# Nanobody substitutions against a Bacillota ABM domain protein

The site on this ABM domain-containing protein from Bacillota is largely helical, with leucines and phenylalanines set among charged and amide side chains. A binder has to cover the nonpolar surface while leaving polar groups either paired or in water.

Target sequence: MIKIVAKNTIKIEEKETYIKLAKELIEKSRQEAGCISYSLFEDLNDESVLTFIEEWQDQKAIDLHNNSDHFKLLFPLLVNLSVGSFEVNLYKEV

Starting nanobody sequence: EVQLVESGGGLVQPGGSLTLSCAASGFIFTENVMAWYRQAPGKKRELVAGIVDEGPQTYMDSVKGRFTISRDNAKNSVYLQMNSLRAEDTAVYYCARFRVNSPGSGKYDSSWGQGTLVTVSS

Here is the predicted structure of the unmutated complex.
Amino acid sequence: MIKIVAKNTIKIEEKETYIKLAKELIEKSRQEAGCISYSLFEDLNDESVLTFIEEWQDQKAIDLHNNSDHFKLLFPLLVNLSVGSFEVNLYKEV
Amino acid sequence: EVQLVESGGGLVQPGGSLTLSCAASGFIFTENVMAWYRQAPGKKRELVAGIVDEGPQTYMDSVKGRFTISRDNAKNSVYLQMNSLRAEDTAVYYCARFRVNSPGSGKYDSSWGQGTLVTVSS
Repeated sequence: MIKIVAKNTIKIEEKETYIKLAKELIEKSRQEAGCISYSLFEDLNDESVLTFIEEWQDQKAIDLHNNSDHFKLLFPLLVNLSVGSFEVNLYKEV
Repeated sequence: EVQLVESGGGLVQPGGSLTLSCAASGFIFTENVMAWYRQAPGKKRELVAGIVDEGPQTYMDSVKGRFTISRDNAKNSVYLQMNSLRAEDTAVYYCARFRVNSPGSGKYDSSWGQGTLVTVSS
């Protein structure tokens, strides 16, 4: 199991659009066989910080996700609604 | 050099239809998400629709069911068919491209056209 934490700061005026596109990405990603969980969270101290928290069976599942139609469509559109760089970290359970 | 050239804008009556076209060059067309955006006077630029490859598409709720995005990879072109046009659809419409397959790099590439004006008026 691999956990992904993808932290994004968004343009606050784009939040409604961001969440709409993110929900579409989440719905389709949860249908992937290797997806254990996929959700979006708002930072309790900064409403412009939205973080995807994902769990995948293995790296092969992540590679399939990154090459999926829904990721290829929606990820670039979400990045366009963000400010600055985003931070993506991968974790294994110890 | 990336170029995106929109055409097909104009004046149309409410309930009418228009087809916008965007000719693209200077990048690998099939590796990019293509999208239409619009900017009404005094408003921020907003997403209208996006498409990747030959099938997957997304639409904002305000245009869903009325607008159709499509692409022709052989002609490096993207289209927006706009039906049942309303006054609130009046805007400058922009073609945009965003690079796919760069999730691990953190790099983001985008390019925008000059825009084409659509006016919906009696």

Structures and binding effects here are a prediction model's presumably reasonable guesses, and none is measured. Numbering is sequential along each chain and follows no antibody scheme. Substitutions are always in the binder, and each mutant is built on and compared with the incumbent, the best design so far.

1. A35N changes a framework alanine that grazes target L77, and Y59F a CDR2 tyrosine with a backbone hydrogen bond to target K20. The model says the pair greatly weakens the interface. The mutant cannot be placed reliably, so no contacts are available to explain the loss. The starting design remains the incumbent.

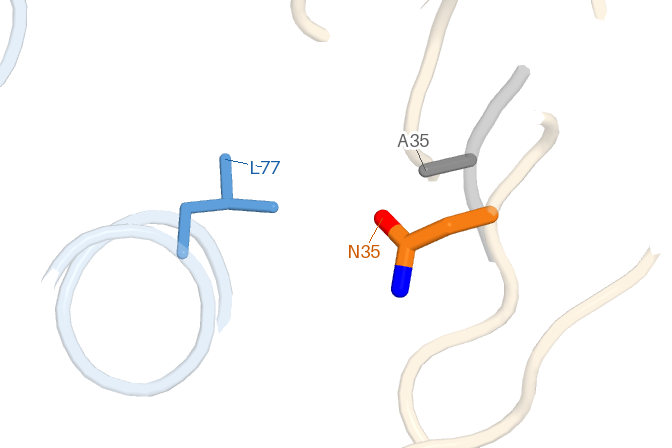
A35N beside target L77, with the old side chain gray, the new one orange and target residues blue. Here and below, any dashes link polar atoms that lie close in one sampled model; some don't hold up in repeat predictions, and the text doesn't count them.

2. I51F enlarges a CDR2 residue that brushes target L73, while P103G removes a CDR3 proline resting against target N66 and F71. Predicted affinity decreases sharply, and neither is kept. F51 remains marginal, G103 has no steady contact, and packing elsewhere on target D69, L74 and L77 disappears, although binder D61 meets target K20. A looser CDR3 or crowding by F51 could be responsible.

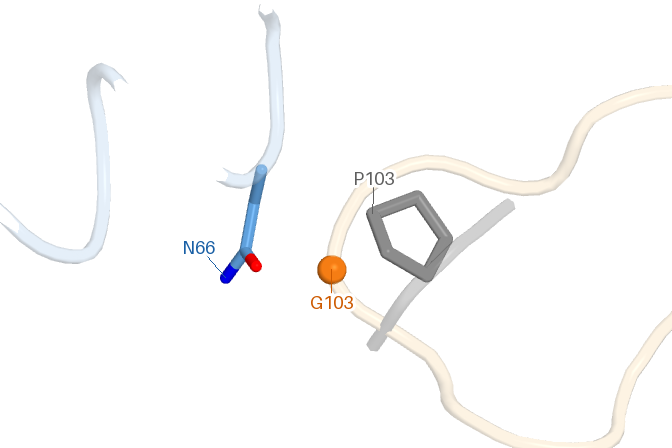
P103G near target N66, with the old binder laid onto the new pose.

3. E54S in CDR2 and G104Y in CDR3 replace residues with no lasting target contact. This variant is predicted to bind more tightly and becomes the incumbent. S54 hydrogen-bonds to target D69, and binder D53 no longer sits close to that like charge. Y104 hydrogen-bonds to target N66 and lies against L90 on a target strand. Reduced repulsion and added aromatic packing may both contribute.

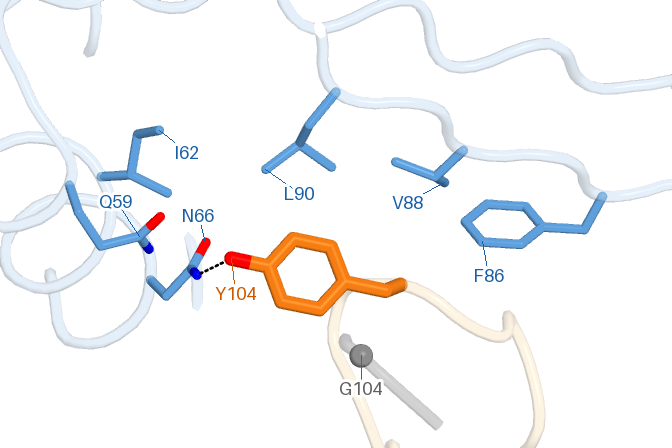
G104Y among target Q59, I62, N66, F86, V88 and L90.

4. V52T and P56A alter CDR2, where the valine contacts target K72 and L73 and the proline contacts target D69. With both in place, the binder roughly matches the incumbent in the model, and the pair is not adopted. T52, similar in shape to valine, keeps the same partners, while A56 only skims D69 and L73. The proline's packing seems dispensable.

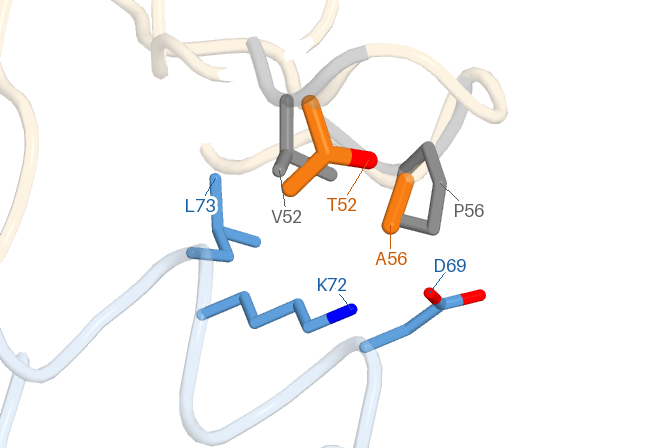
V52T and P56A with target D69, K72 and L73.

5. S105L replaces a CDR3 serine at the edge of target F86. Computed binding is lower, so serine stays. L105 makes only glancing contact with target S85 and F86. The contacts offer little explanation, though the leucine may be left largely exposed to water.

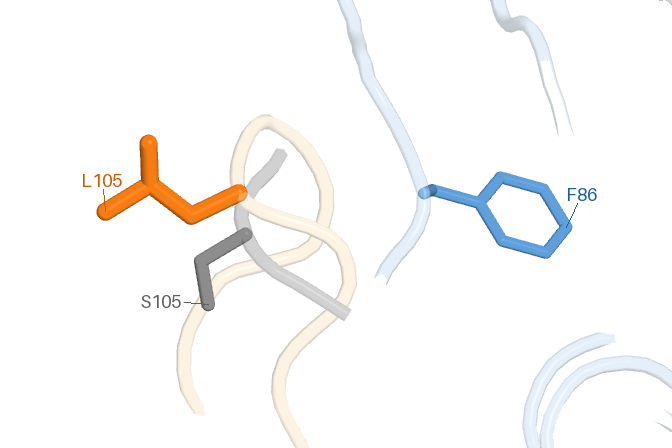
S105L next to target F86.

6. Y108L replaces a CDR3 tyrosine that leans on target V79 and N80 and hydrogen-bonds to the latter. It appears to improve predicted binding and is carried forward. L108 gives up the hydrogen bond but keeps both neighbours and adds target P76. The branched aliphatic side chain probably fits this stretch of helix better.

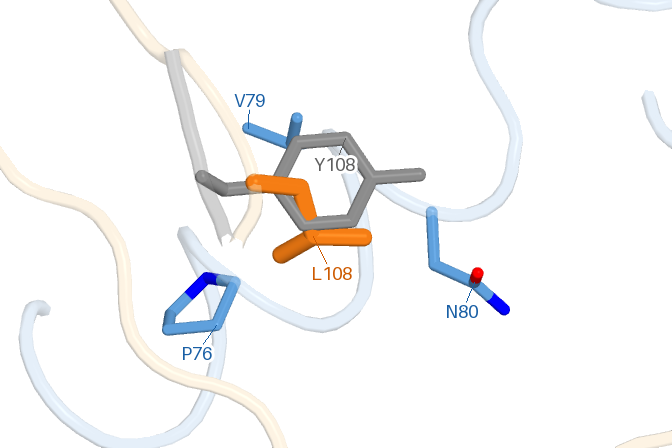
Y108L with target P76, V79 and N80.

7. T58R changes a CDR2 threonine that hydrogen-bonds to target E24 and nestles against target L73 and L74. The model reports a much weaker interface, and threonine stays. R58 forms a salt bridge with E24 and reaches target L21, but leaves L73 and L74. Binder V33, L47 and Y59 also lose contacts. Arginine is probably too long for this space, whatever its charge offers.

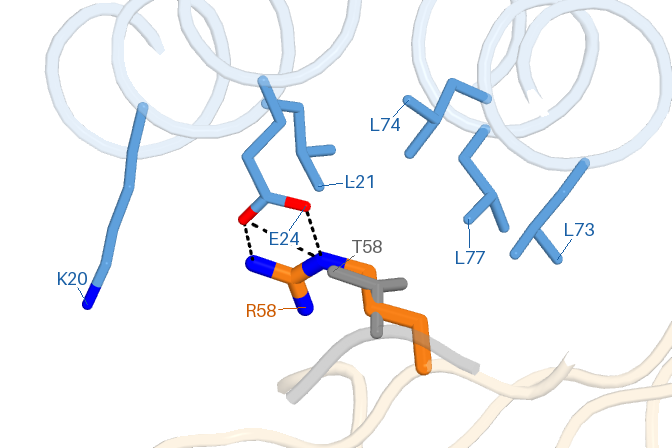
T58R among target K20, L21, E24, L73, L74 and L77.

8. P103L and L108S alter CDR3, where the proline meets target N66 and F71 and the leucine covers target P76, V79 and N80. Modelled affinity decreases, and the incumbent stands. L103 keeps the proline's partners, S108 retains only V79, and binder Y104 loses its hydrogen bond to N66. Reduced nonpolar cover at 108 is a plausible cause, but P103L may share the cost.

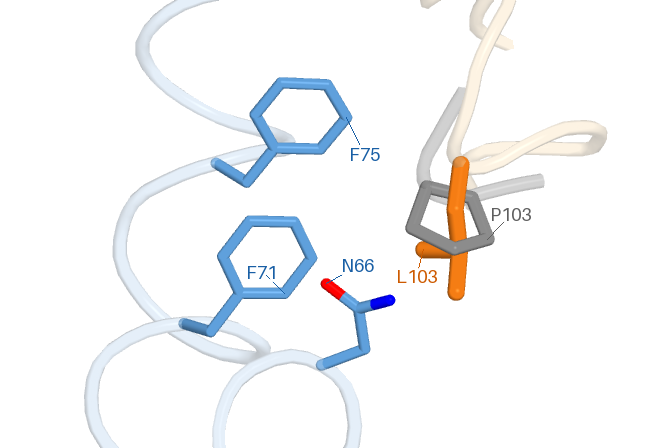
P103L with target N66, F71 and F75.

9. G50D adds a carboxylate at a CDR2 glycine that lies just within reach of target L73. This variant is expected to bind far less tightly and is dropped. D50 presses against target L73 and L77, while binder V33 loses its hold on target L73, P76 and L77. The likely costs are burying a charge among leucines and displacing the valine.

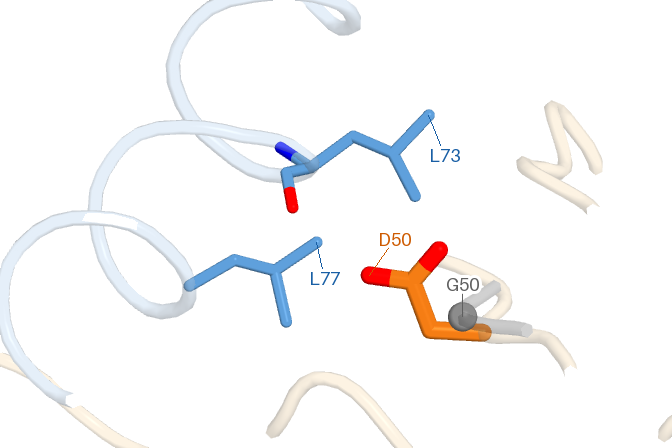
G50D beside target L73 and L77.

10. F98N replaces a CDR3 phenylalanine lying against target L77 and N80. The resulting binder computes as about level with the incumbent, which is retained. N98 hydrogen-bonds to N80, while binder Y37 loses its own bond to that residue and binder K44 and L108 shed some packing. The new bond may offset these losses, or the ring may contribute little.

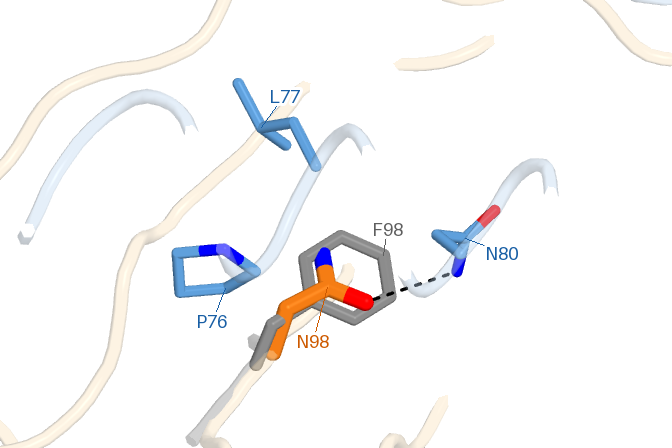
F98N with target P76, L77 and N80.

11. V52S, Q57A and R99Y come together. V52 contacts target K72 and L73, Q57 grazes target E24 and L73, and R99 has no steady partner. Predicted binding is essentially unchanged, and the set is not adopted. S52 keeps only L73, A57 stays peripheral, and Y99 finds no lasting contact. These side chains seem to carry little load, unless their effects cancel.

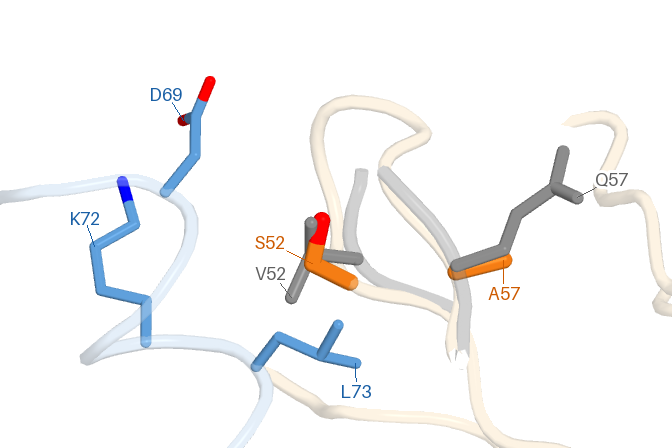
V52S and Q57A with target D69, K72 and L73.

12. T58L removes the hydroxyl that bonds to target E24, and S102E changes a CDR3 serine that brushes target F75. The pair appears to impair modelled binding and is set aside. L58 contacts target L21, L73 and L74 but cannot bond to E24, and E102 has no stable partner. Binder Y59 and Y104 also lose their hydrogen bonds to the target. As with arginine, extra bulk at 58 may disturb the fit, though S102E could contribute.

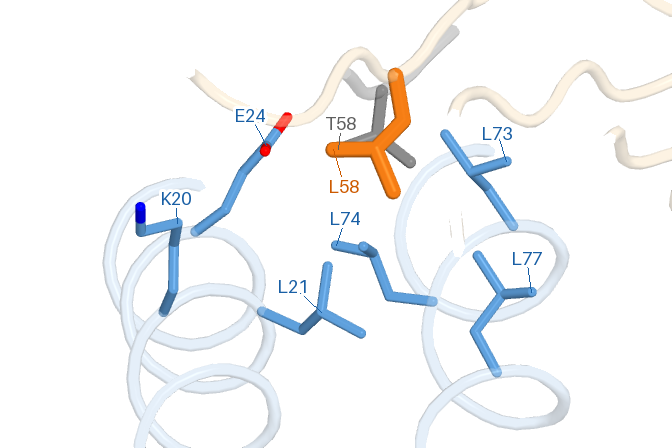
T58L among target K20, L21, E24, L73, L74 and L77.

13. Y59E changes the residue with a backbone hydrogen bond to target K20, and L108H the leucine spanning target P76, V79 and N80. The model says the interface weakens, so neither is kept. E59 scarcely reaches K20 despite its opposite charge, and H108 holds only V79. This echoes the serine at 108, but again a second substitution prevents assigning the loss.

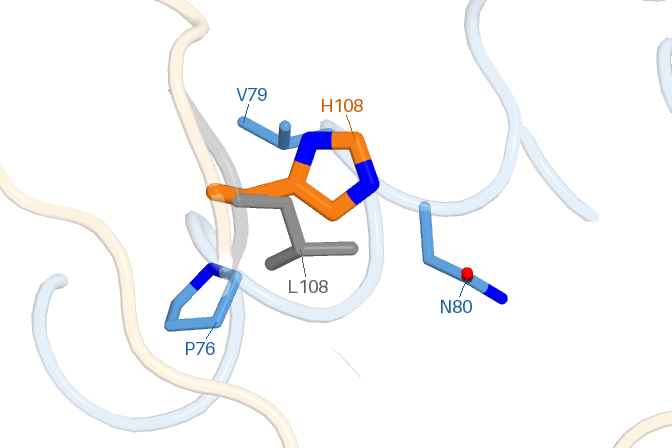
L108H with target P76, V79 and N80.

14. F98H puts a smaller, polar ring where phenylalanine meets target L77 and N80. Predicted affinity is about maintained, and the incumbent stays. H98 keeps N80 and loses L77. Together with F98N, this suggests that position 98 need not cover that leucine.

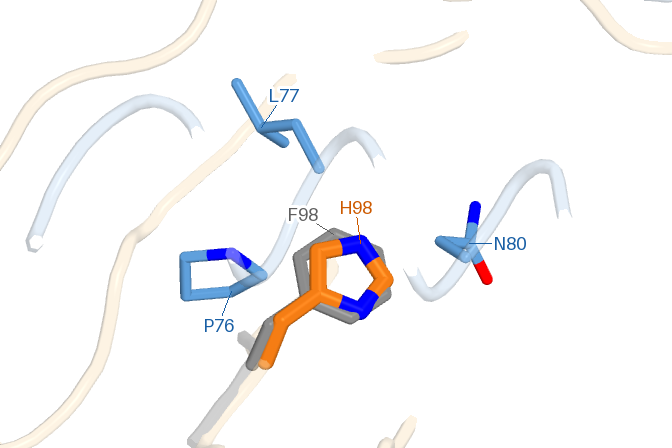
F98H with target P76, L77 and N80.

15. P56S, Q57A and G106V span CDR2 and CDR3. P56 rests on target D69, Q57 skims target E24 and L73, and G106 lightly contacts target F75, V79 and S85. This variant is predicted to bind more tightly and becomes the incumbent. S56 adds a hydrogen bond to D69, although binder D53 again approaches that like charge. A57 remains marginal, while V106 settles against target F75, V79 and F86. The new bond and the filled nonpolar patch are both plausible sources of the gain.

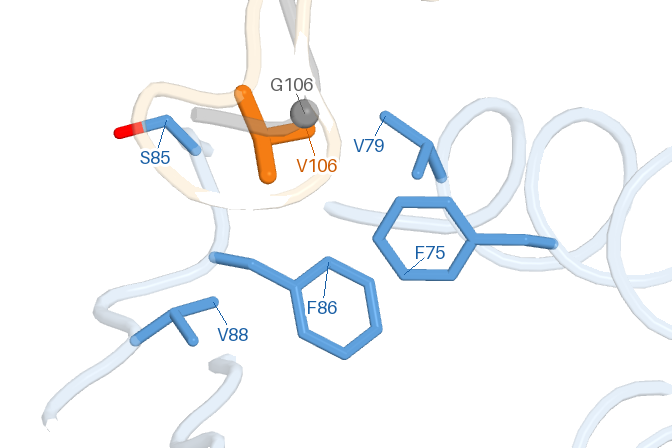
G106V among target F75, V79, S85, F86 and V88.

16. I51L alters the isoleucine at the fringe of target L73, and F98Y adds a hydroxyl to the ring against target L77 and N80. With both in place, the binder is predicted to underperform the incumbent, and neither is kept. L51 stays marginal, Y98 keeps its packing and hydrogen-bonds to N80, and binder V52 and D53 draw away from target D69. These contacts do not clearly explain the decline.

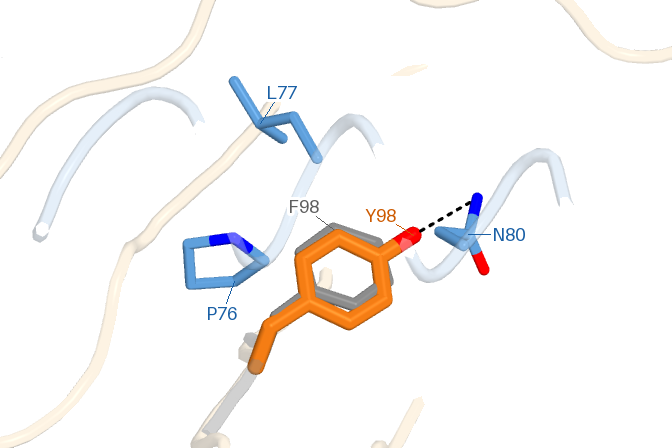
F98Y with target P76, L77 and N80.

The best design overall is mutant 15, which carries E54S, P56S, Q57A, G104Y, G106V and Y108L. It ranks far above the start in predicted binding, and its interface is modelled with confidence.

Final sequence: EVQLVESGGGLVQPGGSLTLSCAASGFIFTENVMAWYRQAPGKKRELVAGIVDSGSATYMDSVKGRFTISRDNAKNSVYLQMNSLRAEDTAVYYCARFRVNSPYSVKLDSSWGQGTLVTVSS

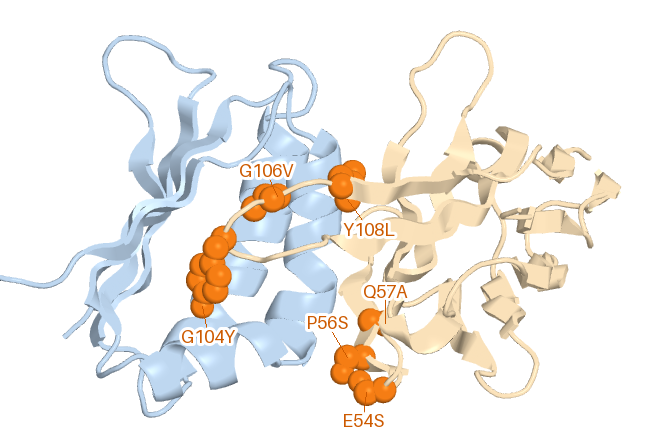
The final complex, with the target pale blue, the binder pale orange and side chains that differ from the start as orange spheres.

The predictions favor nonpolar cover along the target helix from L73 to V79, supplied by binder V33, L47, V100, V106 and L108. Leucine outranks tyrosine at 108, the only gain isolated to a single substitution. Binder P103 sits against target N66 and F71, and Y104 extends the interface to target I62 and L90 while bonding to target Q59 and N66. Opposite the target's acids, the favored design uses small hydroxyl side chains: T58 for target E24, and S54 and S56 for target D69. Binder K44 and D61 add salt bridges to target E14 and K20, respectively, while binder positions 52 and 98 tolerate some polar replacements.

The predictions argue most clearly against aspartate at binder position 50, arginine at 58 and leucine at 105. Polar residues at 108, leucine at 58 and changes at 35, 51, 59 or 103 also deserve caution, although that evidence comes only from combined substitutions.